# Nanobody variants against a SWIM-type domain-containing protein

The target is a SWIM-type domain-containing protein from Acrocarpospora.

Target sequence: MAARSLHELAESQLSATTPQARIRGRELEMAGAVQVLRFTPRMVVAEVDDSTTRVEMGVTDEYLWWYCSCVEGRTGAFCGHCVATALAIGRTPR

Starting nanobody, numbered sequentially along the chain: QVQLQESGGGLVQAGGSLRLSCAASGSDFPVFAMGWYRQAPGKQREFVAISQGGQSREAGSVKGRFTISRDNAKNTVYLQMNSLEPEDTAVYYCNVPREMEEYWGQGTQVTVSA

A model of the two together, with the target as the first chain:
């Protein structure tokens, strides 16, 4: 069985994410706020047009990790910006 | 800028235990994913464990013997190593994965004698 990609793991993370973050992330993605700067099956770097926020996500040994520069993300939460980025990479094939 | 400082390495007999610590320092440090890698002499660096947001994963080769944990208030990650074997001898490195700026500690030596 092939190793799960960043997109697959990020999509799975959405079910463990708060409803508030999911709603906010959907709003941001629908508004076109996510600019994907780099995207591979193992990593993504994006900027989100919500106070100039930076999002990074990646996969280490089938484990998803994430980073967001916003206040919520600094607590380790999979915030609305992370959600928006996950939605954006799921919508747009590379 | 983030600096990572490992501690807790040393010499231990086979079957013994050690607890490694890795403290992240820097102004306004967020809760990052933090993990451990190790490199034995003549071998490539290998993944050991990673934790973020209350979730964790240990490599299959150490699962059941090593446990990663963290204290987010102290920006510190721990690696509890039990039932140590000579094959666990290596330099253990703390890591914060980031695409734009990945951080590594300087490493702490763990030596397991027969």
């Amino acid at each position: 069985m092939a190793a799960r990609s960043l997109h697959e793991l990020a999509e799975s993370q959405l079910s463990a994410t708060t409803p508030q973050a999911r709603i906010r992330g959907r709003e941001l993605e629908m508004a076109g706020a996510v600019q994907v700067l780099r995207f591979t099956p193992r990593m993504v770097v994006a900027e989100v047009d919500d106070s100039t926020t930076r999002v990074e996500m990646g996969v280490t040994d089938e484990y998803l990790w994430w980073y967001c520069s916003c206040v919520e993300g600094r607590t380790g939460a999979f915030c609305g910006h992370c959600v928006a980025t996950a939605l954006a990479i799921g919508r747009t094939p590379r | 800028q983030v600096q990572l400082q490992e501690s807790g390495g040393g010499l231990v007999q086979a079957g013994g235990s050690l607890r490694l610590s890795c403290a992240a320092s820097g102004s306004d440090f967020p809760v990052f994913a933090m993990g451990w890698y190790r490199q034995a002499p003549g071998k490539q660096r290998e993944f050991v464990a990673i934790s973020q947001g209350g979730q964790s994963r240990e490599a299959g080769s150490v699962k059941g013997r090593f446990t990663i944990s963290r204290d987010n208030a102290k920006n510190t990650v721990y690696l509890q190593m039990n039932s140590l074997e000579p094959e666990d001898t290596a330099v253990y490195y703390c890591n914060v994965p980031r695409e734009m700026e990945e951080y590594w500690g300087q490493g702490t030596q763990v030596t397991v004698s027969a």

All structures and binding outcomes here are computed predictions, not experimental measurements.

## F29Y + I50V

F29Y + I50V greatly reduces predicted binding, so the starting design remains the parent sequence. In the binder's CDR1, position 29 only grazes target R74 with either ring. In CDR2, I50 packs against target T60 and Y63, whereas the shorter valine reaches only Y63. Binder V31 also loses its backbone hydrogen bond with target R74, and binder A33 leaves target W65. Thinner packing may contribute, but the effects of the substitutions cannot be separated.

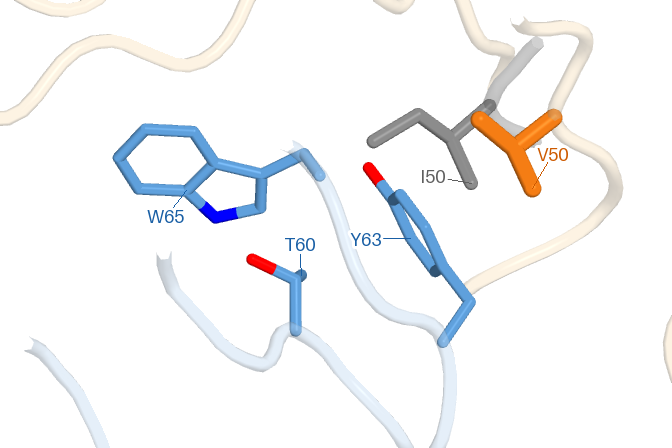
I50V beside target T60, Y63 and W65, with the old side chain in gray, the new one in orange and target residues in blue. Each close-up shows one of several predicted models, with close polar atoms joined by dashes; only those that persist from model to model count as bonds in the text.

## D28Y + V31K

With D28Y + V31K, predicted binding is essentially unchanged, and the parent sequence stays. In CDR1, tyrosine replaces the backbone hydrogen bond from binder D28 to target R74 with packing on that residue. Binder V31 gives up its own backbone bond to R74 and its packing on target T75 and G76, while lysine merely brushes the area. These bonds appear dispensable here, perhaps because the tyrosine compensates.

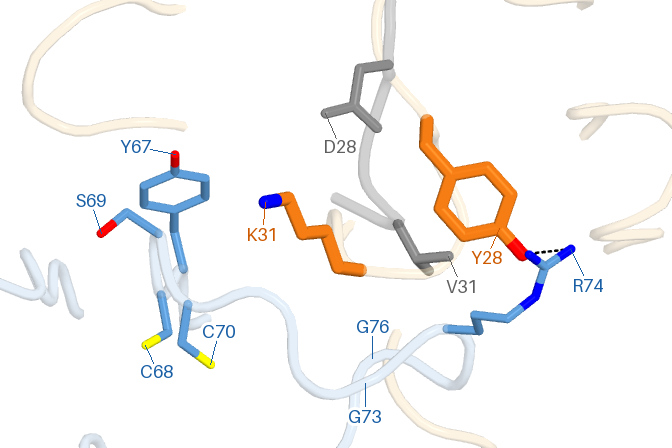
V31K and D28Y near target S69, G73, R74 and G76.

## F29M + E99R

F29M + E99R makes little difference to predicted binding and is not carried forward. Binder position 29 remains at the fringe of target R74. In CDR3, E99 forms a salt bridge with target R38, and arginine puts a like charge there instead, while keeping the packing on target M43 and V45 and the backbone hydrogen bond to target E56. Tolerance of this charge reversal suggests that the salt bridge contributes little.

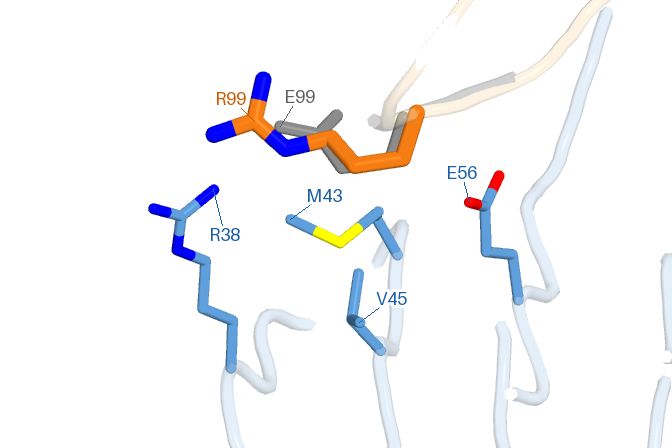
E99R among target R38, M43, V45 and E56.

## G53P + R57H

G53P + R57H improves predicted binding and becomes the parent sequence. Both positions lie in CDR2. Binder G53 has no stable contact, and proline lightly touches target T75 and G76. At binder position 57, histidine exchanges arginine's salt bridge with target D61 for a hydrogen bond, retaining the bond to the D61 backbone and the packing on D61 and Y63. Binder I50 shifts from target T60 to W65. A compact polar ring may suit the D61 loop, and proline may stiffen CDR2, but neither is tested alone.

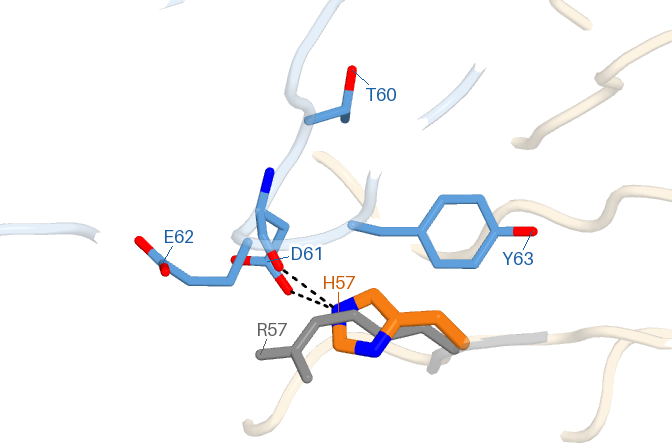
R57H beside target T60, D61, E62 and Y63.

## P97I + R98Y

The P97I + R98Y variant is a much poorer predicted binder and is set aside. In CDR3, isoleucine keeps proline's packing on target W65 and adds M43. Binder R98, however, forms a salt bridge with target E56 and packs on Y67, while tyrosine finds no lasting contact. The binder shifts on the target, and its H57 loses hold of target D61. Removing the charge pair plausibly helps unsettle the pose.

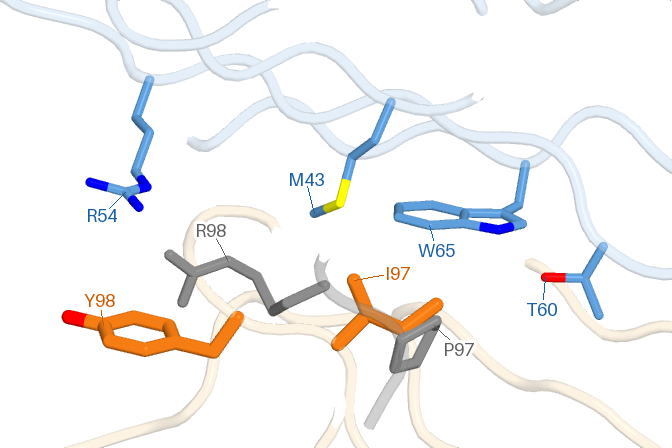
R98Y and P97I near target M43, R54, T60 and W65, with the old binder superimposed on the new pose.

## P97H + M100G

Predicted binding holds about level with P97H + M100G, leaving the parent sequence in place. Histidine at binder position 97 packs on target W65, as proline does. Glycine at 100 loses methionine's packing on target E56, but its backbone keeps the hydrogen bond to E56 and adds another to target R38. This part of CDR3 seems able to work through its main chain.

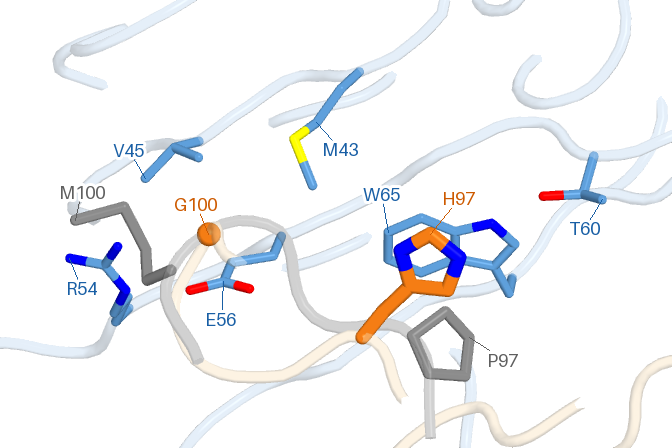
M100G and P97H near target M43, V45, E56 and W65.

## P30D + Q52D

P30D + Q52D sharply reduces predicted binding and is dropped. In CDR1, aspartate turns proline's packing on target R74 into a salt bridge. In CDR2, Q52 hydrogen bonds through its backbone to target Y63, bonds to the backbone of target W66 and packs on that residue. The shorter, charged aspartate is left with only a hydrogen bond to Y63. The lost grip on W66 may outweigh the new charge pair.

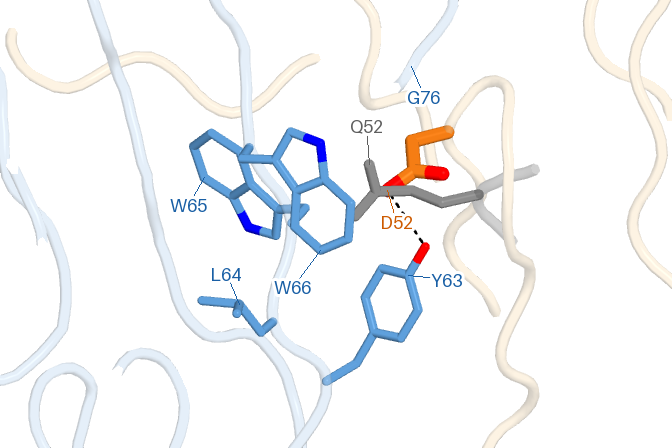
Q52D beside target Y63, L64, W65 and W66.

## Q52K + P97D

Q52K + P97D also gives a far poorer predicted binder, so the parent sequence stands. Lysine at binder position 52 lies against target Y63, W65 and W66 but makes none of glutamine's hydrogen bonds. Aspartate at 97 scarcely reaches target W65, and binder E99 swaps its salt bridge from target R38 to R54, coming close to the like-charged target E56. Both new charges may be ill suited to this aromatic surface.

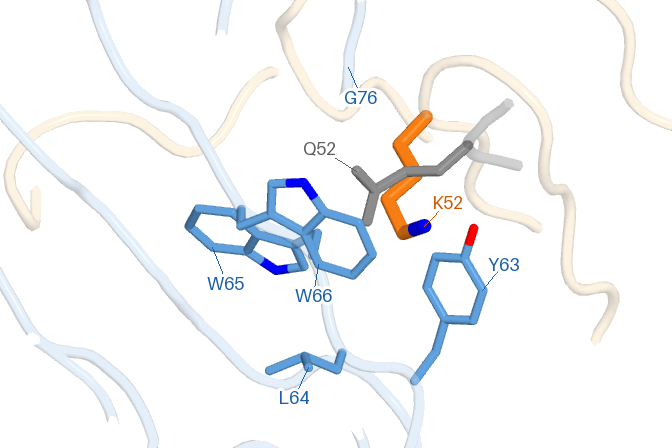
Q52K beside target Y63, L64, W65 and W66.

## V31Q + P97Y

Predicted binding is reduced by V31Q + P97Y, which is not kept. In the parent sequence, binder V31 makes backbone hydrogen bonds with target R74 and G76, and glutamine replaces these with packing on target Y67 and R74. Tyrosine at 97 packs on target M43 as well as W65, while binder Q52, Q55 and H57 each lose some packing. The larger side chains may gain local contact at the expense of CDR2's fit.

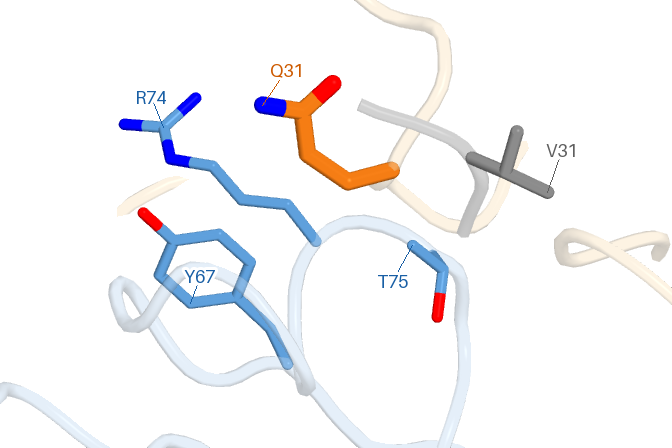
V31Q near target Y67, R74 and T75.

## V31Y + I50G

V31Y + I50G is a poorer predicted binder and leaves the parent sequence unchanged. Tyrosine at binder position 31 packs on target R74 and T75 in place of the backbone bonds. Glycine at 50 removes the hydrophobic side chain that rests on target Y63 and W65, and binder Q55 and H57 lose hydrogen bonds to target Y63 and D61, respectively. As with I50V, shrinking this position may leave CDR2 less well supported.

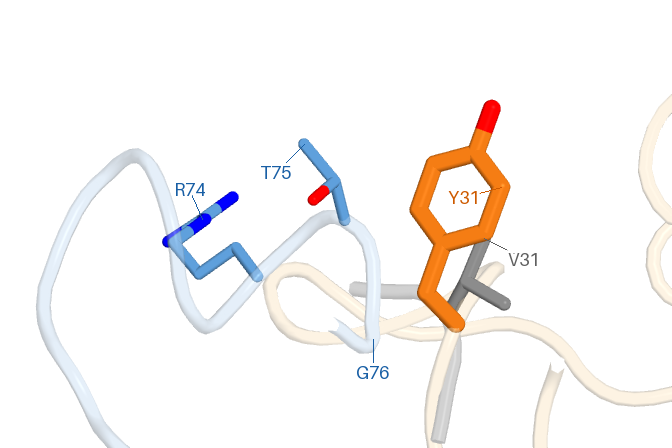
V31Y near target R74, T75 and G76.

## Q55W + H57I

Predicted binding is heavily reduced with Q55W + H57I, and the variant is discarded. In the parent sequence, binder Q55 hydrogen bonds to target Y63 and H57 to target D61. Tryptophan adds considerable bulk, and isoleucine's side chain cannot hydrogen bond. The variant has no reliable modelled pose, so its contacts cannot be examined.

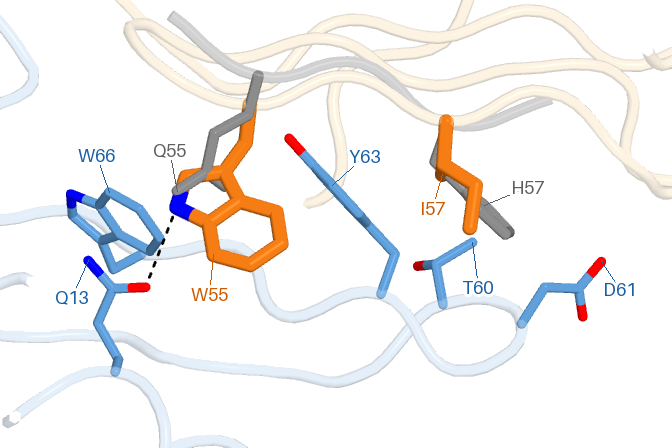
Q55W and H57I with target D61, Y63 and W66.

## A33S + H57L

A33S + H57L is likewise a much poorer predicted binder and is not retained. Binder A33, in CDR1, only skims target W65 in the parent sequence, while H57 engages target D61 and Y63. Again the model cannot place the binder with confidence. This variant and the previous one both put an aliphatic residue at 57, suggesting that the acidic D61 favors a hydrogen-bond donor such as histidine or arginine.

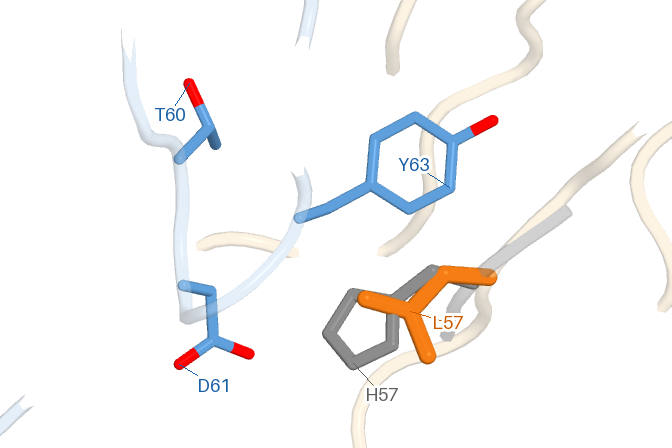
H57L with target T60, D61 and Y63.

## V31G + E99G

V31G + E99G yields a better predicted binder, which becomes the parent sequence. Glycine at binder position 31 keeps the backbone hydrogen bond with target R74, though not with G76. Glycine at 99 gives up the salt bridge with target R38 and the packing on M43 and V45, but its backbone now bonds to R38 as well as E56. Lost contacts do not explain an improvement. Glycine may let the loops settle more comfortably, and removing glutamate may ease repulsion from target E56.

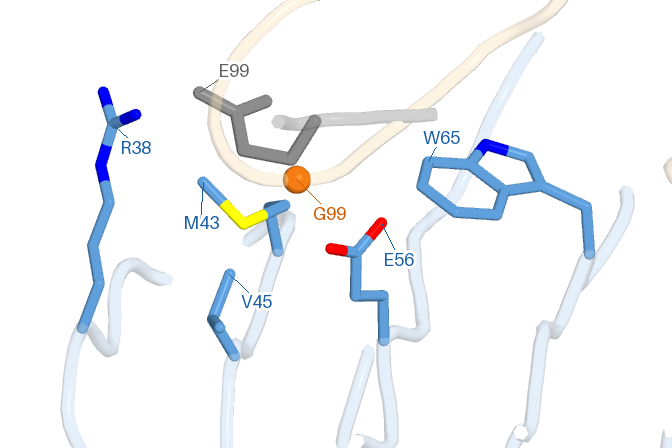
E99G among target R38, M43, V45, E56 and W65.

## P53N + Q55S

Predicted binding is improved by P53N + Q55S, and this variant takes over as the parent sequence. Binder P53 packs on target G76, whereas asparagine hydrogen bonds to the G76 backbone and packs on target W66. Serine at 55 loses glutamine's packing on target Y63 but bonds to it through both side chain and backbone. Small polar residues seem to fit well here, although the gain belongs to the pair.

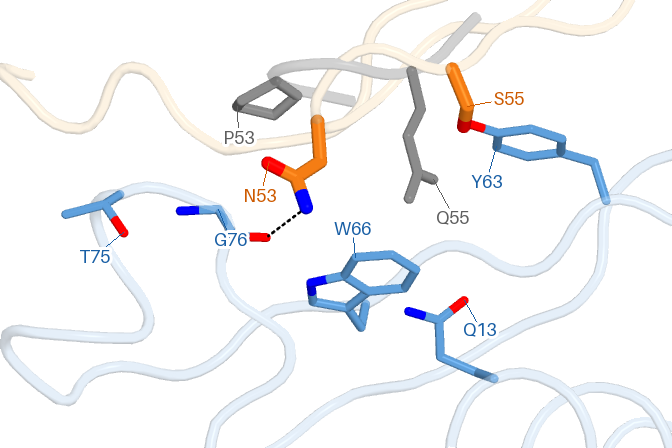
Q55S and P53N near target Y63, W66, T75 and G76.

## Q52L + R98Y

Q52L + R98Y causes a large reduction in predicted binding and is rejected. Leucine at binder position 52 loses the hydrogen bonds to target Y63 and W66 and makes only glancing contact. Tyrosine at 98 packs on target E56 and Y67 but cannot form the salt bridge. The pose moves, pulling binder I50 off target Y63 and W65 and binder G31 off R74. The lost polar contacts probably help hold the binder in register.

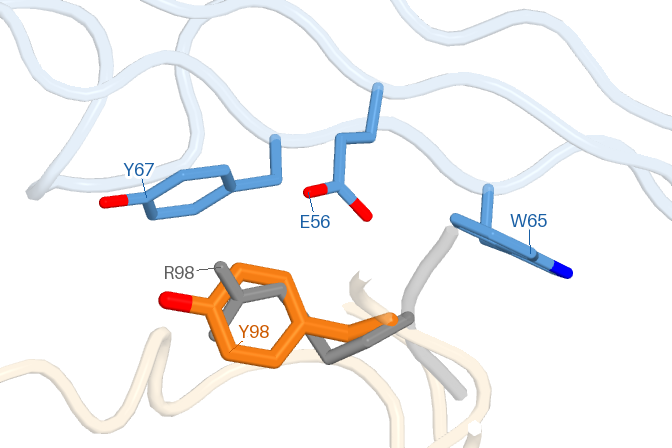
R98Y beside target E56, W65 and Y67.

## P30E + P97M

With P30E + P97M, predicted binding is reduced, and the parent sequence is retained. Binder position 30 stays peripheral, grazing target T75 instead of R74. Methionine at 97 still packs on target W65, but binder I50 loses that contact, G31 loses its bond with target R74, and R98 loses its salt bridge with target E56. Replacing the prolines may disturb neighboring residues, although the level result with P97H + M100G shows that proline at 97 is not essential.

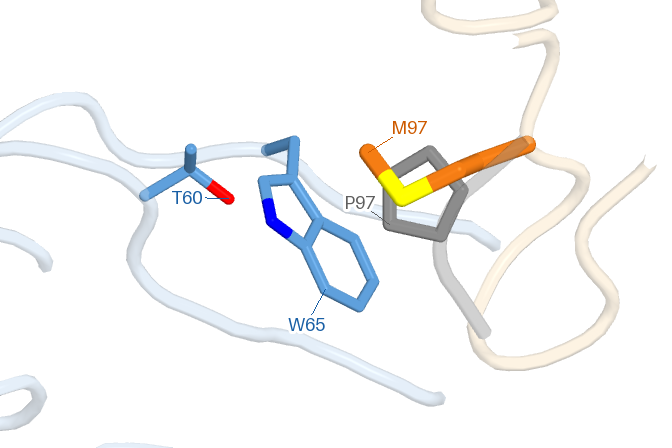
P97M near target T60 and W65.

## S56N + R98A

The S56N + R98A variant is a poorer predicted binder and is not adopted. In CDR2, S56 has only faint contact with target Y63, and asparagine has none that persists. Alanine at 98 is uncharged and short, so both the salt bridge with target E56 and the packing on Y67 disappear. Binder S55 also loses a hydrogen bond to target Y63. The missing arginine is the likelier cause.

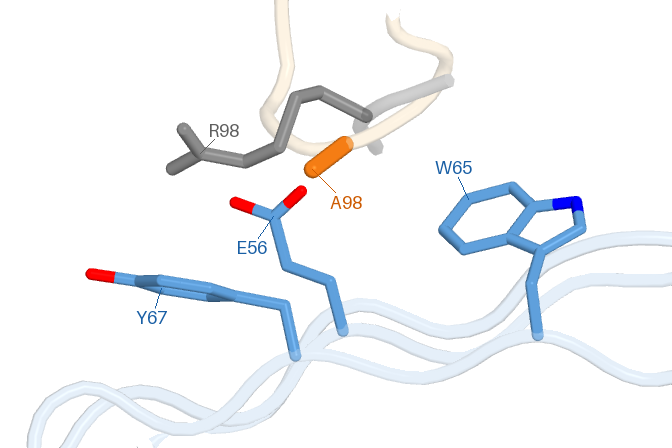
R98A beside target E56, W65 and Y67.

## R98Y + G99H

R98Y + G99H reduces predicted binding, so the parent sequence is kept. This time tyrosine at binder position 98 packs broadly on target E56, W65, W66 and Y67 and hydrogen bonds to the W66 backbone. Yet the salt bridge with E56 is gone, and histidine at 99 loses glycine's backbone bonds to target R38 and E56. Extensive aromatic packing apparently does not make up for these polar contacts.

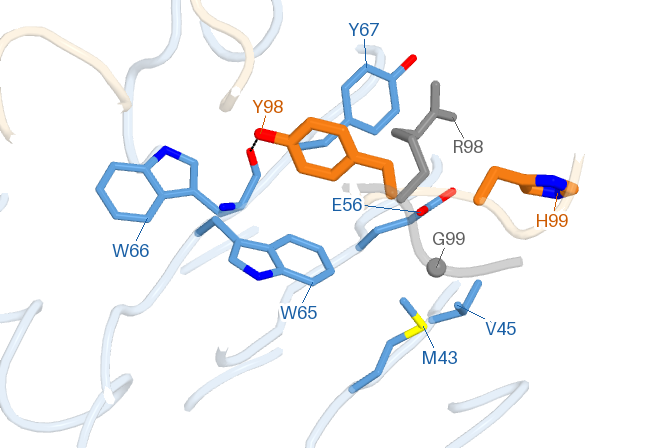
R98Y and G99H near target E56, W65, W66 and Y67.

## The final design and what the target favors

The best design overall is the P53N + Q55S variant. Relative to the start it carries V31G + G53N + Q55S + R57H + E99G, and it is a far better predicted binder with a confidently modelled interface.

Final sequence: QVQLQESGGGLVQAGGSLRLSCAASGSDFPGFAMGWYRQAPGKQREFVAISQNGSSHEAGSVKGRFTISRDNAKNTVYLQMNSLEPEDTAVYYCNVPRGMEEYWGQGTQVTVSA

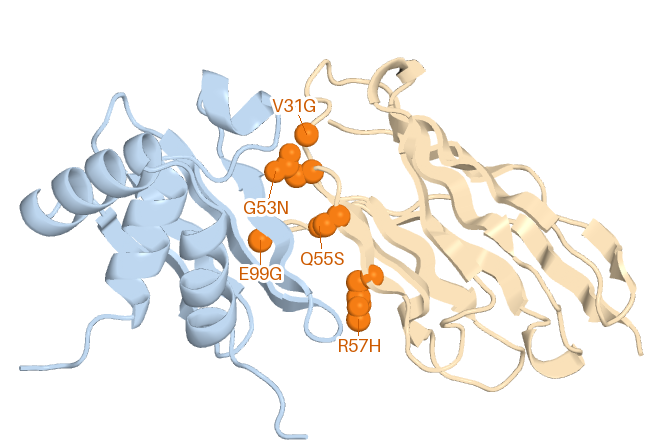
The final complex, with the target in pale blue, the binder in pale orange and side chains that differ from the start as orange spheres.

Because substitutions come in pairs, preferences at single positions are inferences. The predictions favor a polar CDR2 along the target's aromatic Y63–W66 strand. Binder Q52 bonds to Y63 and W66, small polar residues at 53 and 55 bond to target G76 and Y63, and a donor at 57, histidine in the best design, engages target D61. Hydrophobic support comes from binder I50 on target Y63 and W65, framework F47 on target T60 and D61, and F29 on target Y67 and R74.

In CDR3, the predictions favor R98, whose long, positive side chain pairs with target E56 and rests on Y67. Binder P97 packs on target W65, with histidine apparently tolerated. Glycine suits binder positions 31 and 99, where the backbone bonds to target R74 and to R38 and E56, respectively.

The predictions argue against charged or aliphatic replacements for Q52, aliphatic residues at 57, smaller residues at 50 and loss of R98. Extra packing or a new salt bridge is not enough to improve predicted binding when these contacts are given up.